# An antibody Fv against a Xanthomonadaceae copper chaperone

The binder covers a helix, the loop after it and some neighbouring strand surface on a copper chaperone from Xanthomonadaceae, a patch mixing charged and nonpolar side chains. All structures and binding outcomes here are computed, not measured.

Target: MRFLIRTGPAAPDVAALERALQAHDPAALVDLQPGGDAVRLSTWLSEGEIALAMKEAGYPALSSRLERLPSECCGGCGG

Starting Fv: VH: EVQLVESGGGLVQPGGSLRLSCAASGFTVSSFLMSWVRQAPGKGLEWVSVIMKGGITYYADSVKGRFTISRHNSKNTLYLQMNSLRAEDTAVYYCARLRSPDRVWGQGTTVTVSS VL: DIVMTQSPSFLSASVGDRVTITCRASQGISKRLAWYQQKPGKAPKLLIYAASRLGSGVPSRFSGSGSGTEFTLTISSLQPEDFATYYCQQLITPSSFTFGQGTKLEIK

Co-folded model of the target and the binder:
Amino acid sequence: MRFLIRTGPAAPDVAALERALQAHDPAALVDLQPGGDAVRLSTWLSEGEIALAMKEAGYPALSSRLERLPSECCGGCGG
Amino acid sequence: EVQLVESGGGLVQPGGSLRLSCAASGFTVSSFLMSWVRQAPGKGLEWVSVIMKGGITYYADSVKGRFTISRHNSKNTLYLQMNSLRAEDTAVYYCARLRSPDRVWGQGTTVTVSS
Amino acid sequence: DIVMTQSPSFLSASVGDRVTITCRASQGISKRLAWYQQKPGKAPKLLIYAASRLGSGVPSRFSGSGSGTEFTLTISSLQPEDFATYYCQQLITPSSFTFGQGTKLEIK
């Protein structure tokens, strides 16, 4: 599954978010969208699990900005 | 220090049962994905099973219906119950915490299934 | 299940050589691939996760690349301690986490 978080100009620490997600999904990816005002997530975690990981990473406010993206390829799709 | 220690391996006859244990220290087992991986003598690594943080379990086809992964949170221990054992289940069994970037493995416990 | 095929199965090289090992997936796995090193009598050690991310404490001479179905592990300058067997593992979904058959790296 793929997700987007709109962060505005003060982007979070992408590496810290990736580490937090990877505690729950060992192949989770986080990167900065071109333009720098959003981050993209690739993970099998549910929205609730992502929100928990973001809270653990010190970014609880970002969980309300989580958007699920349409899947174009079944990379990371859960059953 | 994060550590995993497997135990419970041994010699068992075909059709028999065995329960492997994986005692964890330095972290809480229920907070992570935990997995069993095995390696037959002279062979490669074979994934066996995973338990998700939320408790959902998955198994390799070769063990489905015979093996059960579980955990005991107050003992901080992962288990693999192995039933209806076959000669091809003979292997070193590793438990692993599937966290990146510091994925942790135990030392392994040996299971031998032989008459 | 997704079949992971490593190439070559055996590799002989000298200290200082650049070594490349490949792993091919039978279907697309995005970047959900890990590389492991295993020395005789020891548990595997994570080298690379998410196709290209370096594992904790892993020397920078190790690198990974690829996406989709084809992946590489590269050792830029082979050291004596790098003689081991290397495995790739796909992690596309939690329902199956299959390994490649392994690549044994030996010193010339």
């Amino acid at each position: 599954m793929r997700f987007l978080i709109r962060t505005g100009p003060a982007a979070p620490d992408v590496a810290a978010l990736e580490r937090a997600l990877q505690a729950h999904d060992p192949a989770a990816l986080v990167d900065l969208q071109p333009g720098g005002d959003a981050v993209r997530l690739s993970t099998w975690l549910s929205e609730g699990e992502i929100a928990l990981a973001m809270k653990e990473a010190g970014y609880p406010a970002l969980s309300s900005r989580l958007e699920r993206l349409p899947s174009e390829c079944c990379g990371g799709c859960g059953g | 220090e994060v550590q995993l220690v497997e135990s419970g391996g041994g010699l068992v006859q075909p059709g028999g049962s065995l329960r492997l244990s994986c005692a964890a220290s330095g972290f809480t087992v229920s907070s992570f994905l935990m997995s069993w991986v095995r390696q037959a003598p002279g062979k490669g690594l074979e994934w066996v099973s995973v338990i998700m943080k939320g408790g959902i379990t998955y198994y390799a086809d070769s063990v489905k219906g015979r093996f059960t992964i579980s955990r005991h949170n107050s003992k901080n221990t992962l288990y693999l119950q192995m039933n209806s054992l076959r000669a091809e289940d003979t292997a070193v069994y590793y438990c692993a915490r599937l966290r990146s970037p510091d994925r942790v493995w135990g030392q392994g416990t040996t299971v031998t299934v032989s008459s | 299940d997704i079949v992971m095929t490593q190439s070559p199965s055996f590799l002989s090289a000298s200290v200082g050589d650049r070594v490349t090992i490949t792993c091919r997936a039978s279907q697309g796995i995005s970047k959900r691939l890990a590389w492991y090193q295993q020395k005789p009598g020891k548990a595997p050690k994570l080298l690379i996760y998410a196709a290209s991310r370096l594992g904790s404490g892993v020397p920078s001479r190790f690198s990974g690349s690829g996406s989709g179905t084809e992946f590489t592990l590269t050792i830029s300058s082979l050291q004596p301690e790098d003689f081991a067997t290397y495995y790739c593992q796909q992690l596309i979904t939690p329902s199956s986490f299959t390994f490649g058959q392994g690549t044994k790296l030996e010193i010339k």

H: and L: mark the binder's heavy and light chains; unprefixed residues are the target's. Numbering is sequential along each chain. Each step is compared with the working design, the best so far.

## CDR-H2 and the light-chain rim

H:Met52→Arg is expected to improve binding. The methionine packs on Trp44, whereas arginine forms a salt bridge with Glu49. H:Leu33 also shifts from His24 and Trp44 to Pro26. Pairing with the acid probably explains the gain, and this becomes the working design.

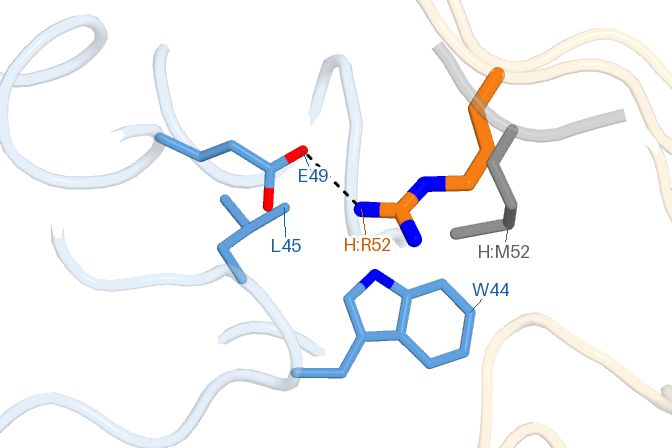
H:Met52→Arg beside Trp44 and Glu49, with the old side chain gray, the new one orange and target residues blue. Throughout, dashed lines are the polar contacts of just the one model drawn; the text counts only contacts that most of the models share.

The model suggests that L:Lys31→Asp + L:Tyr49→Asn + L:Ala50→Leu leaves affinity lower than before. L:Asn49 hydrogen-bonds to the Pro26 backbone, and L:Leu50 reaches Ala27 as well as Leu29. However, position L:31 stops grazing Leu29 and L:Phe97 leaves Trp44. Lost aromatic packing may outweigh the additions, and the swaps are dropped.

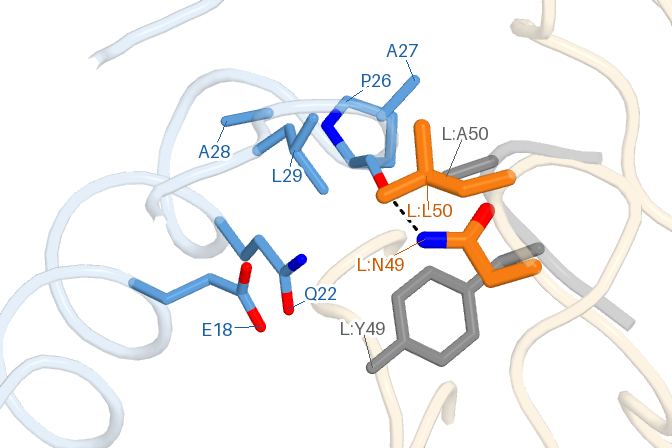
L:Ala50→Leu + L:Tyr49→Asn near Gln22, Pro26, Ala27 and Leu29.

## Around Pro26 and Trp44

The binder bearing H:Ser100→Arg + L:Gln27→Glu + L:Pro94→Glu is predicted to engage the target far less tightly. H:Ser100 normally hydrogen-bonds to the Pro26 backbone, L:Pro94 packs on Trp44, and L:Gln27 has no stable contact. The variant cannot be placed reliably, so crowding by arginine or a charge against the tryptophan are only guesses.

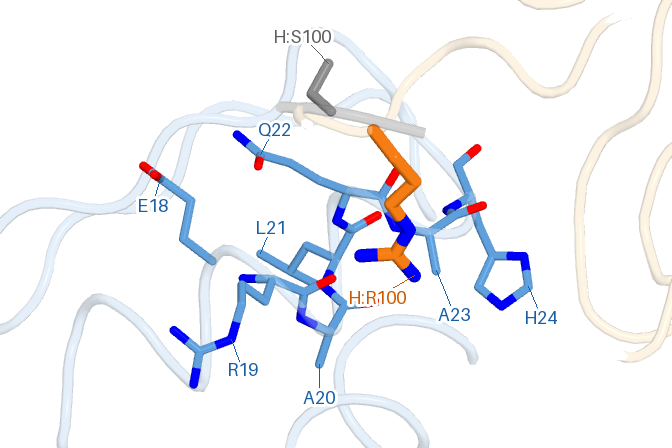
H:Ser100→Arg near Glu18, Arg19 and Gln22, overlaid on the earlier design's pose.

L:Ser30→Asp seems not to matter for predicted binding. Serine has no lasting contact and aspartate only brushes Arg2, apparently too loosely for the opposite charges to help. Serine stays.

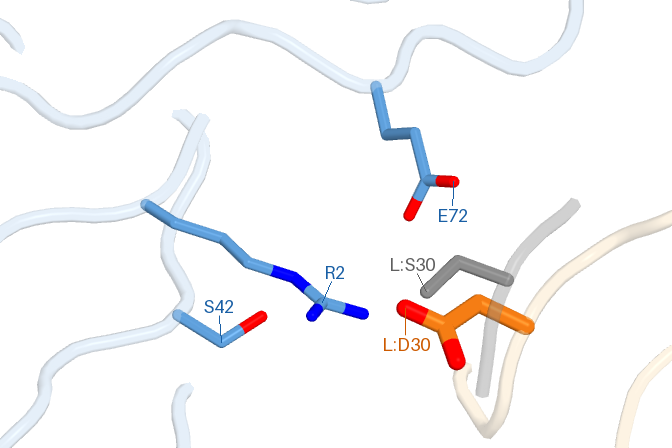
L:Ser30→Asp near Arg2, Ser42 and Glu72.

For modelled binding, H:Leu33→Val + L:Arg32→Tyr + L:Ile92→Lys is strongly detrimental. In the working design, H:Leu33 rests on Pro26, L:Ile92 skims Trp44, and L:Arg32 pairs with Asp25 while lying against Ala27 and Trp44. Tyrosine cannot make that salt bridge, a plausible cost, though the variant's pose is too uncertain to confirm it.

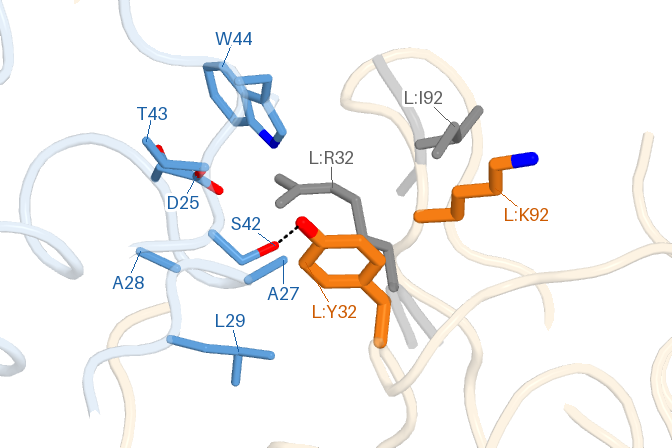
L:Arg32→Tyr + L:Ile92→Lys near Asp25, Ala27 and Trp44.

Predicted affinity after H:Ser100→Asp + L:Ile92→Leu stands below that of the working design. Again, no dependable pose emerges. Aspartate normally cannot donate a hydrogen bond as serine does, and may sit poorly by the Pro26 backbone, but the swap beside Trp44 could also contribute.

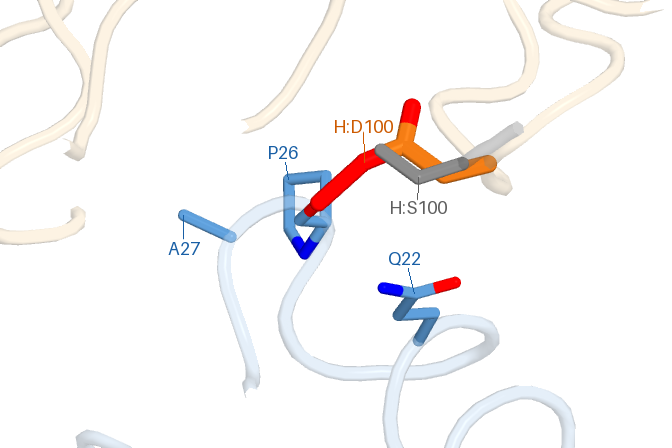
H:Ser100→Asp near Gln22, Pro26 and Ala27.

H:Lys53→Arg + L:Leu91→Phe is expected to strengthen binding. Arginine keeps the lysine's salt bridge to Glu56 and packing on His24, adding a hydrogen bond to His24 and contact with Leu52. L:Phe91 stays on Pro26 and trades packing on Trp44 for a backbone hydrogen bond to it. Either swap could be responsible, and both join the working design.

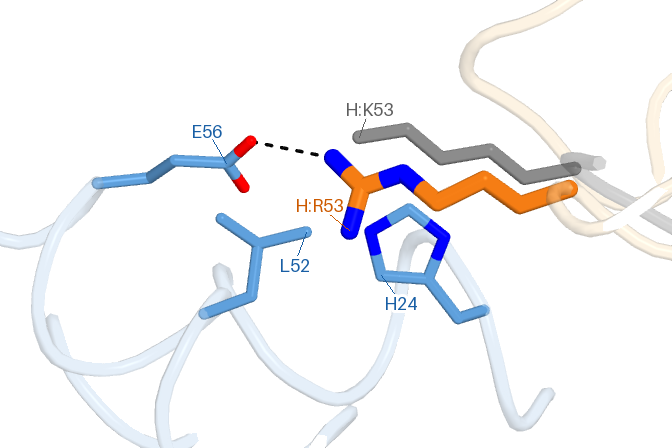
H:Lys53→Arg with His24, Leu52 and Glu56.

## CDR-H3 along the helix

The model suggests that H:Leu98→Phe leaves affinity about where it was. Leucine grazes Gln22 and Pro26, and phenylalanine grazes Ala23 and Pro26. The ring seems to find little extra surface to cover, so leucine stays.

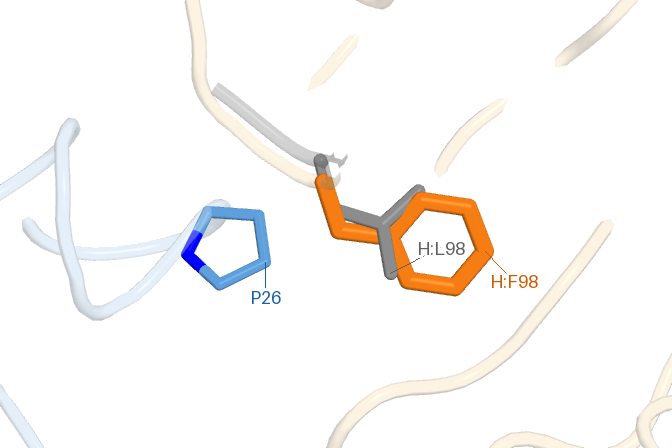
H:Leu98→Phe beside Pro26.

With H:Ser31→Asn + H:Ser100→His + H:Pro101→Arg, the binder is predicted to hold the target far less tightly. H:Asn31 gains a backbone hydrogen bond to His24. H:His100 lies against Arg19 and Gln22, bonding to the latter but lacking serine's bond to Pro26. H:Arg101 finds no steady partner where proline brushed Gln22. The lost Pro26 bond may matter, though the contacts hardly explain so large a drop.

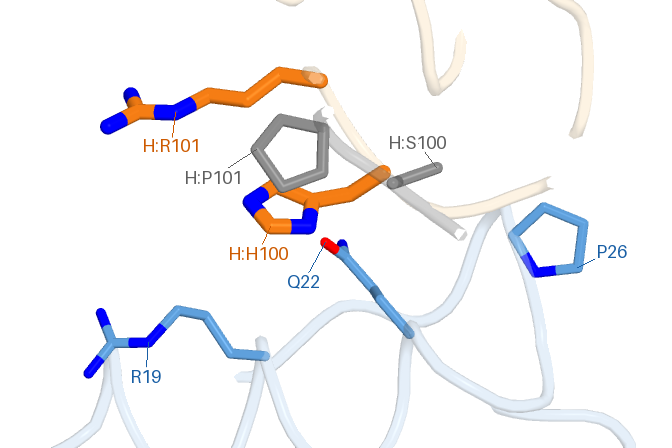
H:Ser100→His + H:Pro101→Arg near Arg19, Gln22 and Pro26.

H:Arg99→Gln + H:Pro101→Arg + H:Arg103→Met seems to help predicted binding. H:Gln99 keeps the contact with Ala23, packs on Gln22 and hydrogen-bonds to the Arg19 backbone. H:Arg101 now stretches along Ala15, Glu18, Arg19 and Gln22, forming a salt bridge with Glu18 despite the like charge of Arg19. H:Met103 gives up a bond to the Pro26 backbone. Removing the loop's two original arginines may let the new one settle. All three swaps carry forward.

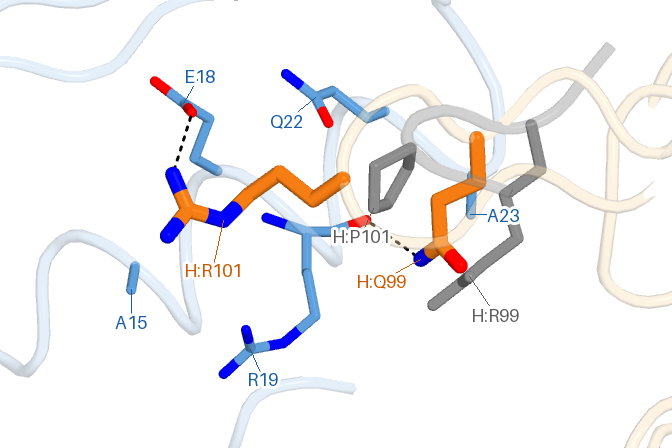
H:Pro101→Arg + H:Arg99→Gln along Ala15, Glu18, Arg19, Gln22 and Ala23.

For computed binding, H:Gly54→Asn + H:Ser100→His + L:Ser30→Asn is beneficial. H:Asn54 hydrogen-bonds to Glu49, where glycine offered no contact, while L:Asn30 merely grazes Glu72. H:His100 now packs on Pro26 and Ala27, with backbone hydrogen bonds to Gln22 and Pro26. Its fit apparently depends on the surrounding loop, given its different placement earlier. The trio enters the working design.

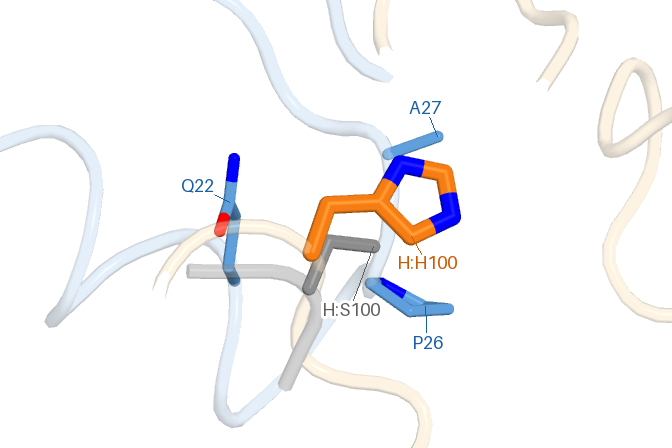
H:Ser100→His with Gln22, Pro26 and Ala27.

Modelled affinity after H:His100→Ser + H:Arg101→Pro + L:Ile92→Gly stands far below that of the working design. Serine still bonds to Pro26 but misses Ala27. Proline gives up the Glu18 salt bridge and most of the helix contact, and H:Asp102 loses its pairing with Arg19. Position L:92 only skims Trp44 either way, so the CDR-H3 reversions are the likelier cause.

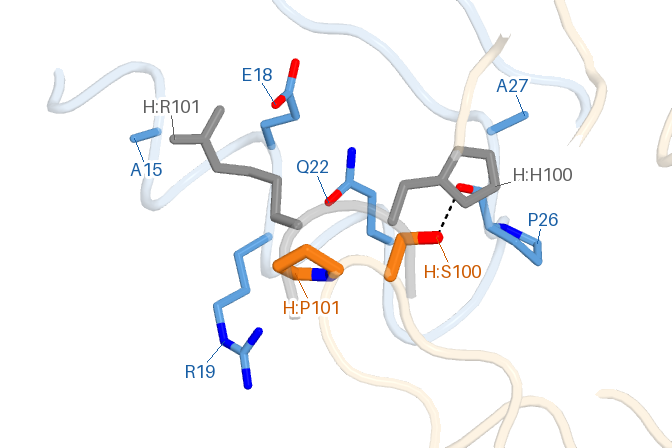
H:His100→Ser + H:Arg101→Pro near Glu18, Arg19, Gln22 and Pro26.

## Where the two chains meet the target

L:Tyr49→His is expected to leave binding essentially as is. This framework tyrosine brushes Glu18 and Gln22, and histidine brushes only Glu18. Neither ring appears to contribute much, and tyrosine stays.

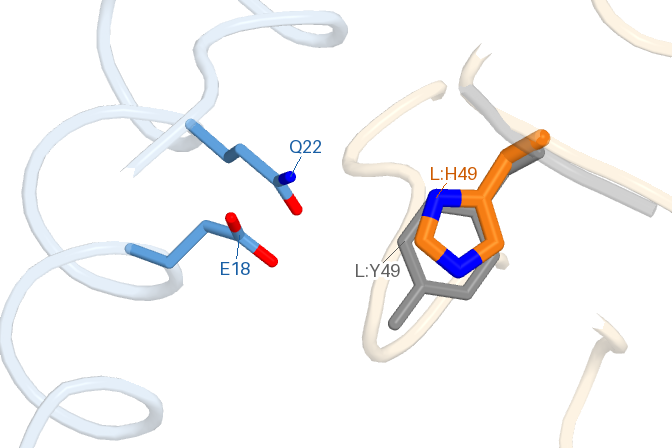
L:Tyr49→His near Glu18 and Gln22.

The model suggests that H:Leu98→Lys + L:Phe97→Asn leaves affinity much lower than before. Lysine still touches Pro26, but asparagine loses the phenylalanine's packing on Pro26 and Trp44, and H:His100 moves from Pro26 toward Glu18. The likely problem is polar side chains replacing the nonpolar cover over the proline.

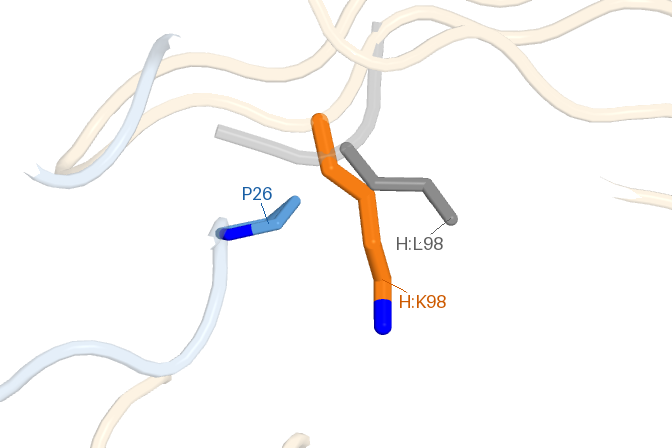
H:Leu98→Lys beside Pro26.

The binder bearing H:Arg52→Leu + H:Asp102→Pro + L:Arg32→Phe is predicted to engage the target far more weakly. These swaps remove the charges that pair with Glu49, Arg19 and Asp25, respectively. That probably explains the drop, but the variant has no trustworthy pose, and the three losses cannot be separated.

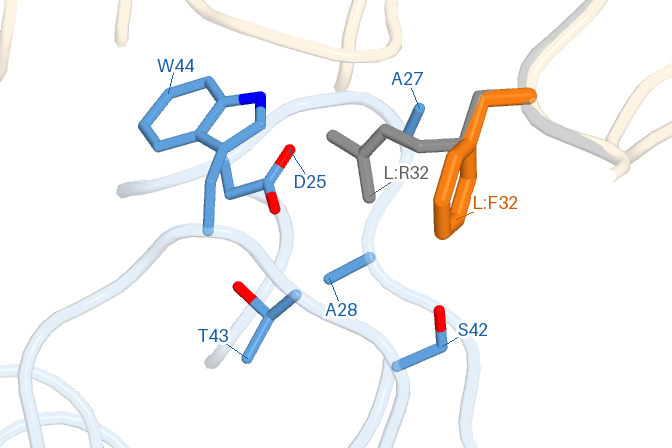
L:Arg32→Phe near Asp25, Ala27 and Trp44, overlaid on the earlier design's pose.

H:Arg53→Ala + H:His100→Ala seems to hurt predicted binding. H:Ala53 loses the Glu56 salt bridge and the His24 hydrogen bond. H:Ala100 still touches Gln22 and Pro26 but lacks the hydrogen bonds, and H:Arg101 disengages from Glu18. Trimming both side chains plausibly loosens both loops, and neither swap is kept.

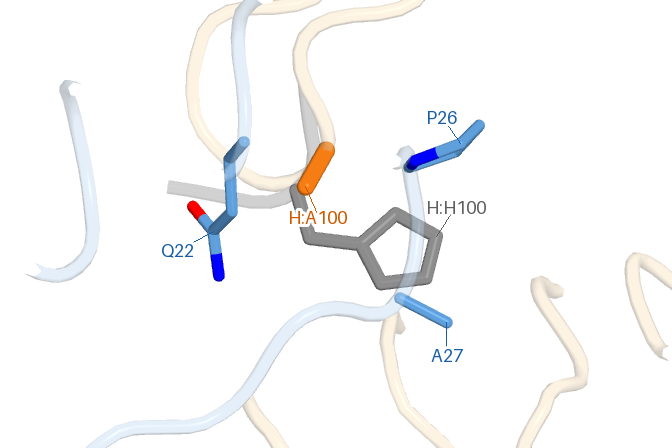
H:His100→Ala near Gln22, Pro26 and Ala27.

## What this surface wants

The best design carries H:Met52→Arg + H:Lys53→Arg + H:Gly54→Asn + H:Arg99→Gln + H:Ser100→His + H:Pro101→Arg + H:Arg103→Met + L:Ser30→Asn + L:Leu91→Phe. Its interface is modelled with confidence, and its predicted binding is far better than the start's.

Final Fv: VH: EVQLVESGGGLVQPGGSLRLSCAASGFTVSSFLMSWVRQAPGKGLEWVSVIRRNGITYYADSVKGRFTISRHNSKNTLYLQMNSLRAEDTAVYYCARLQHRDMVWGQGTTVTVSS VL: DIVMTQSPSFLSASVGDRVTITCRASQGINKRLAWYQQKPGKAPKLLIYAASRLGSGVPSRFSGSGSGTEFTLTISSLQPEDFATYYCQQFITPSSFTFGQGTKLEIK

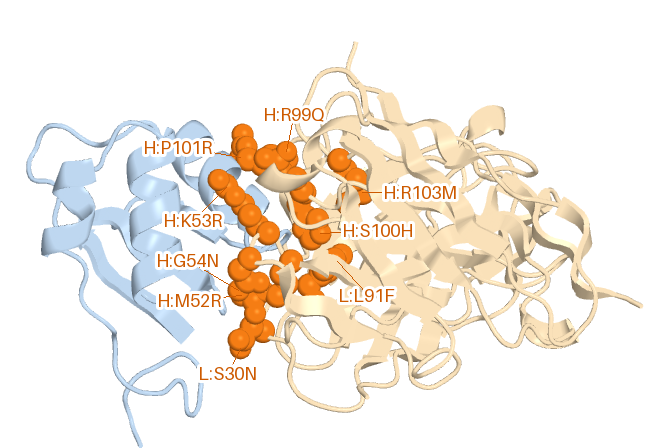
The whole final complex, with the target pale blue, the binder pale orange and side chains that differ from the start as orange spheres.

The predictions favor nonpolar cover over Pro26 and Trp44, supplied by H:Leu33, H:Leu98, L:Phe91, L:Pro94 and L:Phe97. Around that core they favor matched charges: H:Arg52 for Glu49, H:Arg53 for Glu56, L:Arg32 for Asp25, H:Arg101 and L:Arg53 for Glu18, and H:Asp102 for Arg19. Neutral polar residues complete the fit, with H:Asn54 bonding to Glu49 and H:Gln99 and H:His100 following the helix into the loop.

The predictions argue against polar swaps in the core, removing salt bridges, or a charged side chain at H:100, although that evidence comes from combined swaps. The single swaps at L:30, L:49 and H:98 change little. H:His100 and H:Arg101 are favored only in the CDR-H3 that also carries H:Gln99 and H:Met103, so that loop is best designed as a unit.